Client: Which surface does my nanobody cover on its target, the cyanophage baseplate Pam3 plug gp18 domain-containing protein from Desulfosporosinus?

Target: MKIIPLTSAPYQSLTTTIPVDGKNLKLKLGISYNSAANYWTMSITDPSTSNLILDNIPLLTGGYPAADLLGQFKYLGLGSATIVNVGNSVMDSPDSTNLGTDFLLAWGDTIG

Starting nanobody: EVQLVESGGGLVQAGGSLRLSCVASGIITDDNTLAWYRQPPGNERDWVATILGDYTKYADSVKGRFTVSRDNAKNTLYLQMNSLEPEDTATYYCWDKNDNIWGQGTLVTVSS

Predicted structure:
Amino acid sequence: MKIIPLTSAPYQSLTTTIPVDGKNLKLKLGISYNSAANYWTMSITDPSTSNLILDNIPLLTGGYPAADLLGQFKYLGLGSATIVNVGNSVMDSPDSTNLGTDFLLAWGDTIG
Amino acid sequence: EVQLVESGGGLVQAGGSLRLSCVASGIITDDNTLAWYRQPPGNERDWVATILGDYTKYADSVKGRFTVSRDNAKNTLYLQMNSLEPEDTATYYCWDKNDNIWGQGTLVTVSS
Repeated sequence: MKIIPLTSAPYQSLTTTIPVDGKNLKLKLGISYNSAANYWTMSITDPSTSNLILDNIPLLTGGYPAADLLGQFKYLGLGSATIVNVGNSVMDSPDSTNLGTDFLLAWGDTIG
Repeated sequence: EVQLVESGGGLVQAGGSLRLSCVASGIITDDNTLAWYRQPPGNERDWVATILGDYTKYADSVKGRFTVSRDNAKNTLYLQMNSLEPEDTATYYCWDKNDNIWGQGTLVTVSS
């Protein structure tokens, strides 16, 4: 399991290597805030080809049990990802100010 | 299902130190989100610290004085409390967020 180092910058992109199911996946993550709907979204791109793998993954559900953001996409072999509330926020998802502080993106082996 | 039991509480003079332990009856891993909360007399439970893998986060009131750690081989969560103040007097609880299981608490009293 790896914590992805995000911030509350409204548009951010990072390339990272994630250990998943015994392999290292190199992924380009795009993170943006939808201010009209007040939630964060994520895109996943293959950095070697620049091909978009997934788009518009909402970073919701910081509650119990945390939902697998990639649960419908197990066939892609990307593992499982969750939003974890590590602060004392009563919200179940990050707002525009607390991504990367109270709410963390955790990524690891496929669940289920 | 995990059961959690806190220990190490007691009476200590201001400026002193205590180490709290929280022993889990089941297996805990780096994937468990574990936390310490405290309930001062006559008040609600306040968040103290969280640990997830190598990630730690602290409430501002304890930052620099308290250290959370874990020993997965012993299924134990620790809270090292240094430079204790009378305001730290509380019942301290450990919490496993993944299973939503609370311990029974251990009382810490800091005398002036």

Consultant: Numbering each chain sequentially, it covers a hydrophobic patch formed by the target's Met1, Ile3, Val84, Val86 and Leu104, along with the loop residues Tyr64, Gly87, Asn88 and Thr101. Every structure and binding outcome here is computed, not measured.

Client: Does Y55H push the binder's affinity up or down?

Consultant: Up, by prediction. In CDR2, Tyr55 lies against the target's Val86 and Leu104, whereas His55 meets Ile3 and Leu104. The binder's Leu52 now reaches Val86, and its Lys57 forms a salt bridge with the target's Asp102. The smaller ring may let its neighbors settle closer. This mutant becomes the working design.

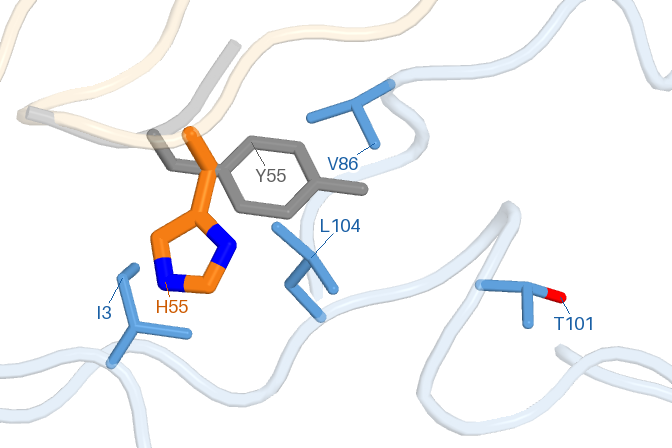
Y55H, with the old side chain gray, the new one orange, and target Ile3, Val86, Thr101 and Leu104 blue. Here and below, any dashes link polar atoms that lie close in one sampled model; the text counts only contacts that most of the models share.

Client: What does K97F/N100H do to binding?

Consultant: Decline, and a steep predicted one. In CDR3, Lys97 grazes the target's Tyr64 and Asn85, while Asn100 rests on Tyr64. The mutant has no reliable placement, and I can't divide the blame between the changes.

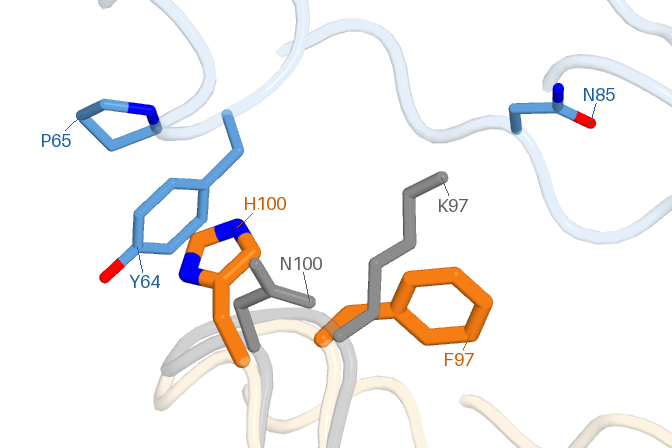
K97F/N100H laid onto the earlier pose, near target Tyr64, Pro65 and Asn85.

Client: Would dropping L52F mean missing a better binder?

Consultant: No, predicted binding declines. Leu52 sits in CDR2 among the target's Met1, Ile3, Val84 and Val86. Phenylalanine trades Met1 for Ala106, and the binder's Lys97 gains Asn85, but its Trp47 loses Gly87 and its Asn100 loses Tyr64. The bulkier ring probably shifts the whole fit.

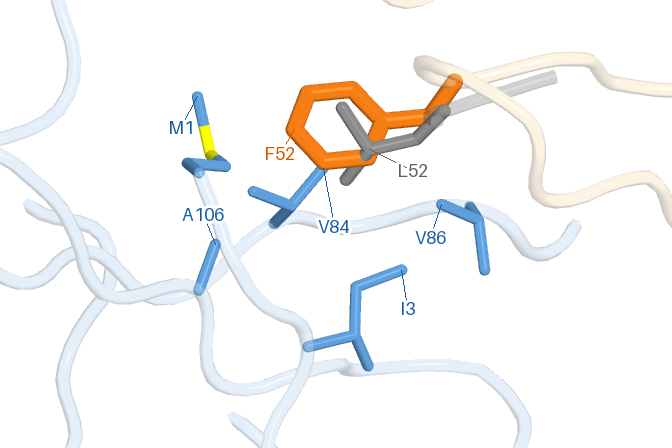
L52F with target Met1, Ile3, Val84, Val86 and Ala106.

Client: Does K97Y retain, exceed or fall short of the working design's binding?

Consultant: It falls far short in the prediction. No dependable pose emerges, so an aromatic ring here is disruptive even alone. Lysine's slight contact with the target doesn't explain so large a loss.

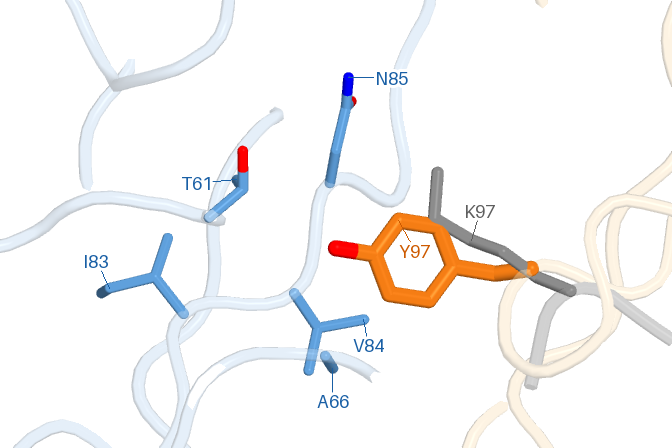
K97Y with target Thr61, Ala66, Ile83, Val84 and Asn85.

Client: Is binding gained or reduced with L52P?

Consultant: Greatly reduced, as modeled, with no convincing arrangement of the complex. Proline lacks leucine's reach into the hydrophobic patch and may also distort the CDR2 backbone.

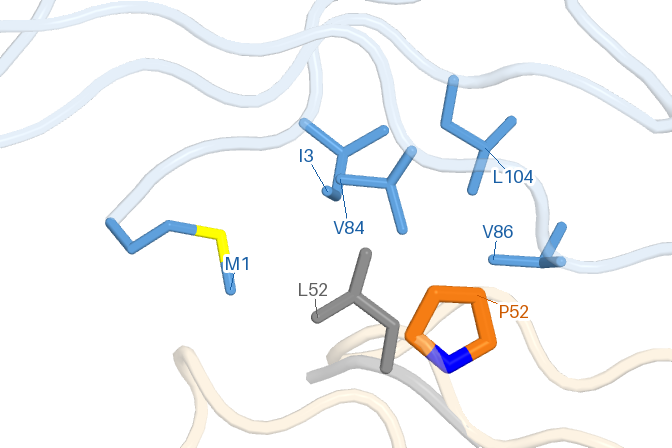
L52P laid onto the earlier pose, near target Met1, Ile3, Val84, Val86 and Leu104.

Client: Which way does D31G move affinity?

Consultant: Neither way, the prediction suggests. Asp31 in CDR1 only brushes the target's Met1, as does glycine, so the side chain seems to contribute little. The working design keeps aspartate.

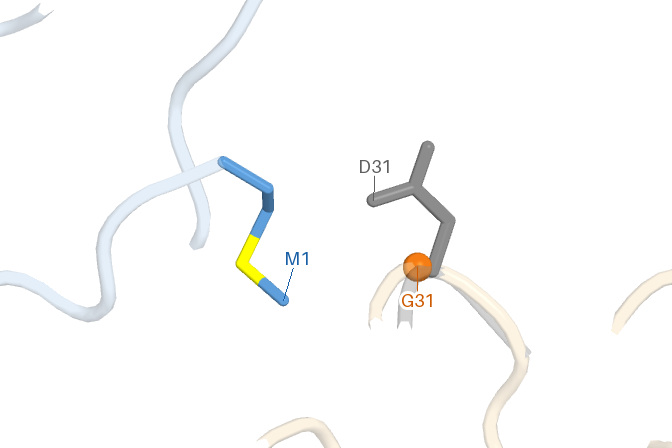
D31G beside target Met1.

Client: Give me a verdict on the effect of D99R.

Consultant: None, or nearly none, is predicted. Both residues merely skim the target's Tyr64 from CDR3. Tolerating a charge reversal suggests a peripheral position, and Asp99 stays.

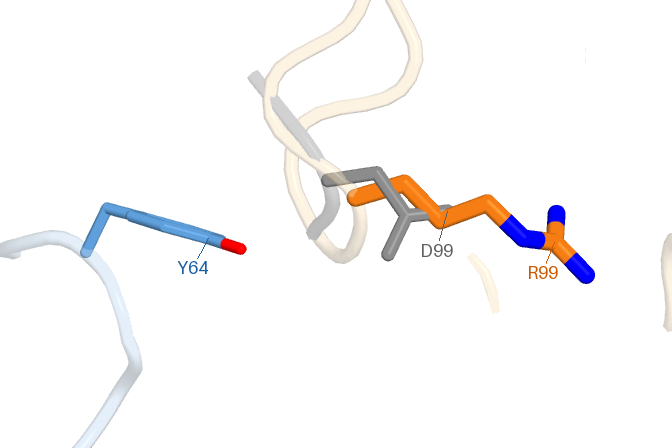
D99R beside target Tyr64.

Client: I'm tempted to drop K97T. Would I lose a better binder?

Consultant: No, drop it; expected binding falls sharply, and the pose becomes uncertain. Threonine is small, so bulk alone can't explain the losses here. Lysine's charge or length may support CDR3, though the contacts don't establish that.

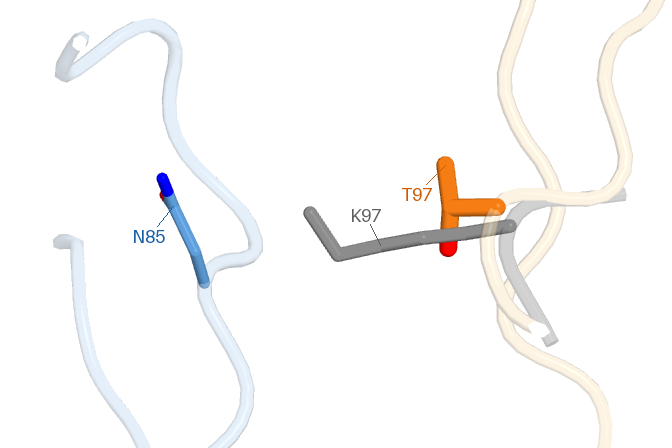
K97T laid onto the earlier pose, near target Asn85.

Client: Does K57N/N100R match, exceed or trail the working design?

Consultant: It exceeds it in predicted binding. Lys57 lies along the target's Val86 and Gly87 and pairs with Asp102. Asn57 instead hydrogen-bonds to Asp102 and the Val86 backbone, as its short amide is well suited to do. Arg100 keeps the contact with the target's Tyr64, while the binder's Thr33 eases off Val84. Either change could be responsible, and both enter the working design.

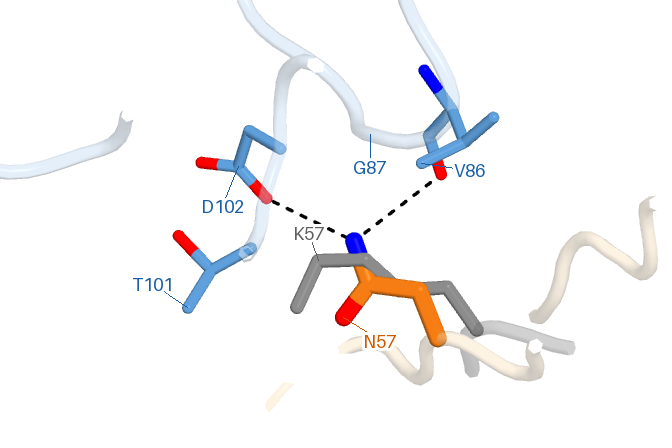
K57N with target Val86, Gly87, Thr101 and Asp102.

Client: Do we gain or lose binding with T33W?

Consultant: We lose a great deal, by prediction. Thr33 in CDR1 now sits just at the edge of contact with the target's Val84 and Val86. Tryptophan yields no trustworthy pose, perhaps because the gap is too narrow for it.

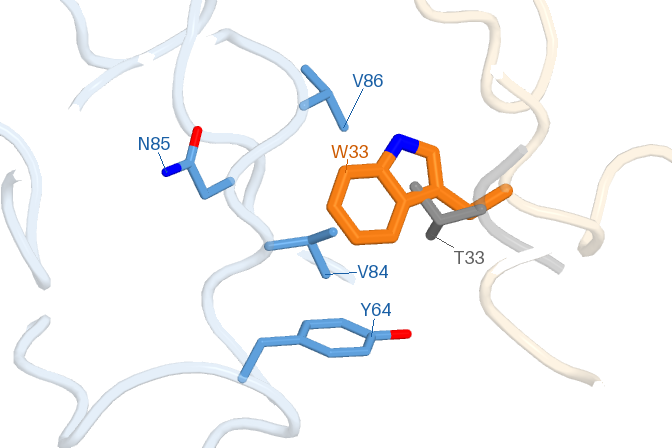
T33W with target Tyr64, Val84, Asn85 and Val86.

Client: What's your view of H55W: affinity up or down?

Consultant: Down, as computed. Tryptophan keeps histidine's partners, Ile3 and Leu104, and adds Val86. The binder's Thr33 and Lys97 also gain contacts, but its Asp31 leaves the target's Met1, and its Trp47 leaves Gly87 and Asn88. As with tyrosine, a larger ring seems to seat the binder less well.

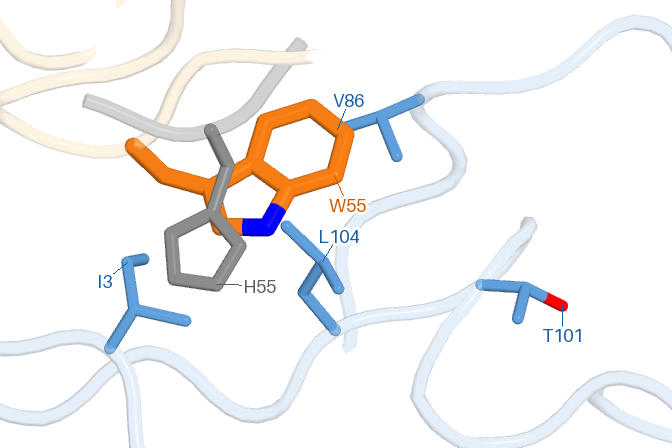
H55W with target Ile3, Val86, Thr101 and Leu104.

Client: Sum up T50G/R100K.

Consultant: Decline, predicted to be severe. Thr50 in CDR2 nestles against the target's Val86 and hydrogen-bonds to its backbone, while glycine hardly reaches it. The binder's Asn57 also switches its backbone bond from Val86 to Thr101, and its Thr33 moves onto Val86. Lys100 still meets Tyr64, so I suspect the missing threonine, but the changes aren't separated.

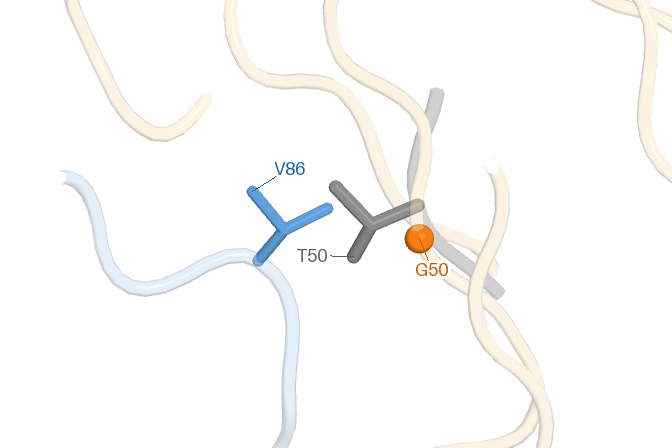
T50G beside target Val86.

Client: If I leave out N57R, am I missing a better binder?

Consultant: No, its modeled binding is weaker. Arginine forms a salt bridge with the target's Asp102 and touches Val86 and Thr101, but gives up asparagine's bond to the Val86 backbone. That bond may matter more than charge pairing, which would fit the earlier lysine too.

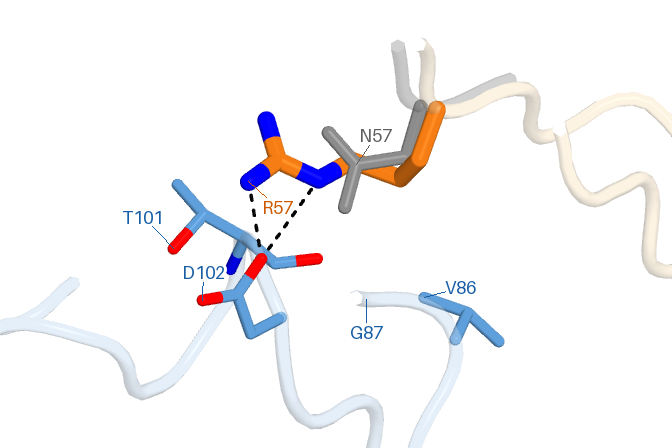
N57R with target Val86, Gly87, Thr101 and Asp102.

Client: Does G53Q equal, exceed or fall short of the working design?

Consultant: It exceeds it, the prediction says. Gly53 in CDR2 makes no lasting contact, whereas glutamine hydrogen-bonds to the backbone of the target's Met1 and lies against Ile3. It appears to fill unused space, and it joins the working design.

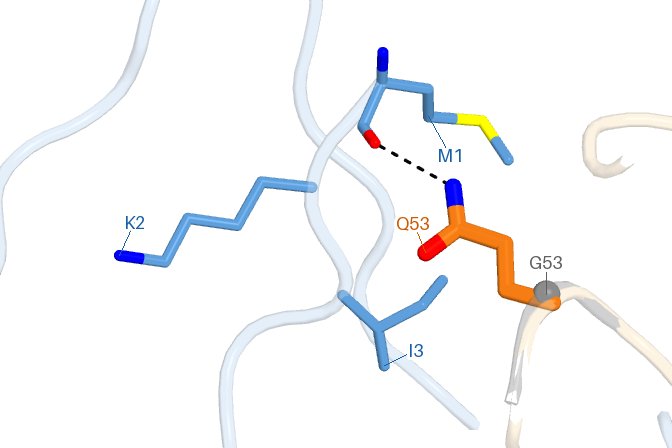
G53Q with target Met1, Lys2 and Ile3.

Client: Is binding raised or reduced by L52M?

Consultant: Sharply reduced, in the model. Leu52 now touches the target's Ile3, Val84 and Val86, and methionine loses Val86. Both are hydrophobic, so leucine's branched shape probably matters.

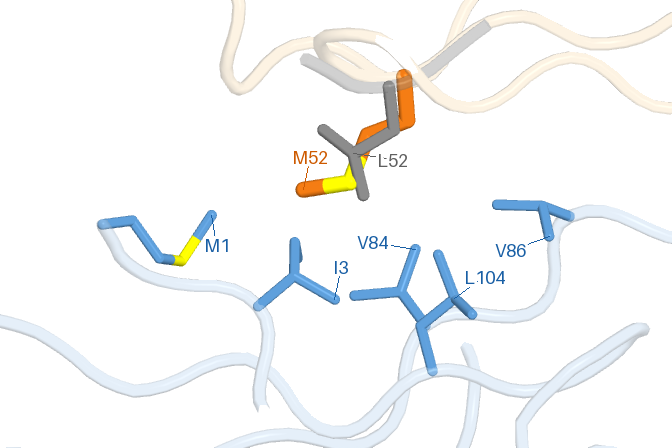
L52M with target Met1, Ile3, Val84, Val86 and Leu104.

Client: Would D31P/L52G send affinity up or down?

Consultant: Far down, by prediction, with no settled pose. Asp31 now rests on the target's Met1, and Leu52 fills the hydrophobic patch. Removing leucine's side chain is a plausible cause, but proline in CDR1 could contribute.

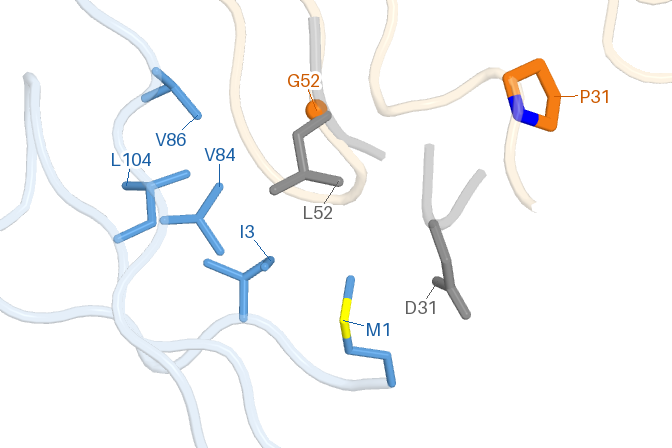
D31P/L52G laid onto the earlier pose, near target Met1, Ile3, Val84, Val86 and Leu104.

Client: And a verdict on T50D?

Consultant: Decline, a large one as computed, leaving no credible placement. Aspartate lacks both threonine's hydroxyl donor and its methyl group, and would probably bury a charge against the target's Val86.

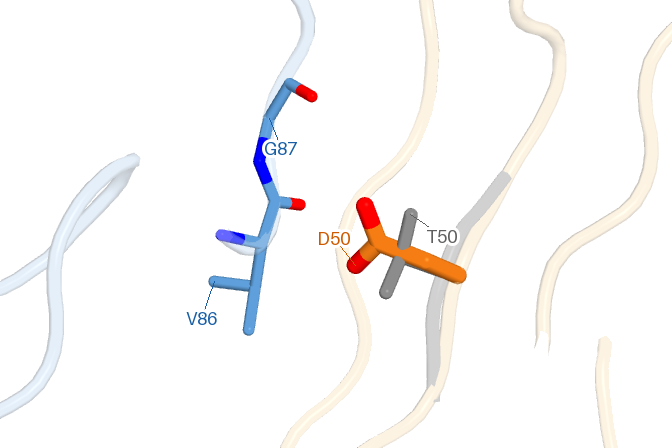
T50D laid onto the earlier pose, near target Val86 and Gly87.

Client: Which design comes out best?

Consultant: The one carrying G53Q/Y55H/K57N/N100R. Its predicted binding is far better than the starting nanobody's, with moderate confidence in the modeled interface.

Final nanobody: EVQLVESGGGLVQAGGSLRLSCVASGIITDDNTLAWYRQPPGNERDWVATILQDHTNYADSVKGRFTVSRDNAKNTLYLQMNSLEPEDTATYYCWDKNDRIWGQGTLVTVSS

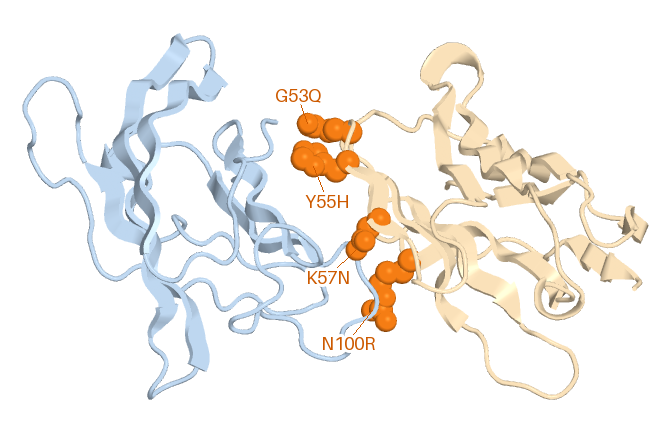
The final complex, with the target pale blue, the binder pale orange and the changed side chains as orange spheres.

Client: So what does this target want from a binder?

Consultant: The predictions favor a closely fitted CDR2. Leu52 supplies a branched hydrophobic side chain for the target's Ile3, Val84 and Val86, and His55 a compact ring for Ile3 and Leu104. Neutral polar side chains suit the exposed backbone: Thr50 and Asn57 bond to Val86, and Gln53 to Met1, with Asn57 also engaging Asp102. Around them, the binder's framework Trp47 covers Gly87 and Asn88, and its Arg100 rests on Tyr64, though arginine's own benefit is unresolved.

Binder positions 31 and 99 look more forgiving. The predictions argue against tryptophan at 33 or 55, aspartate at 50, arginine at 57, and replacing Leu52 or Lys97, however little that lysine appears to touch the target.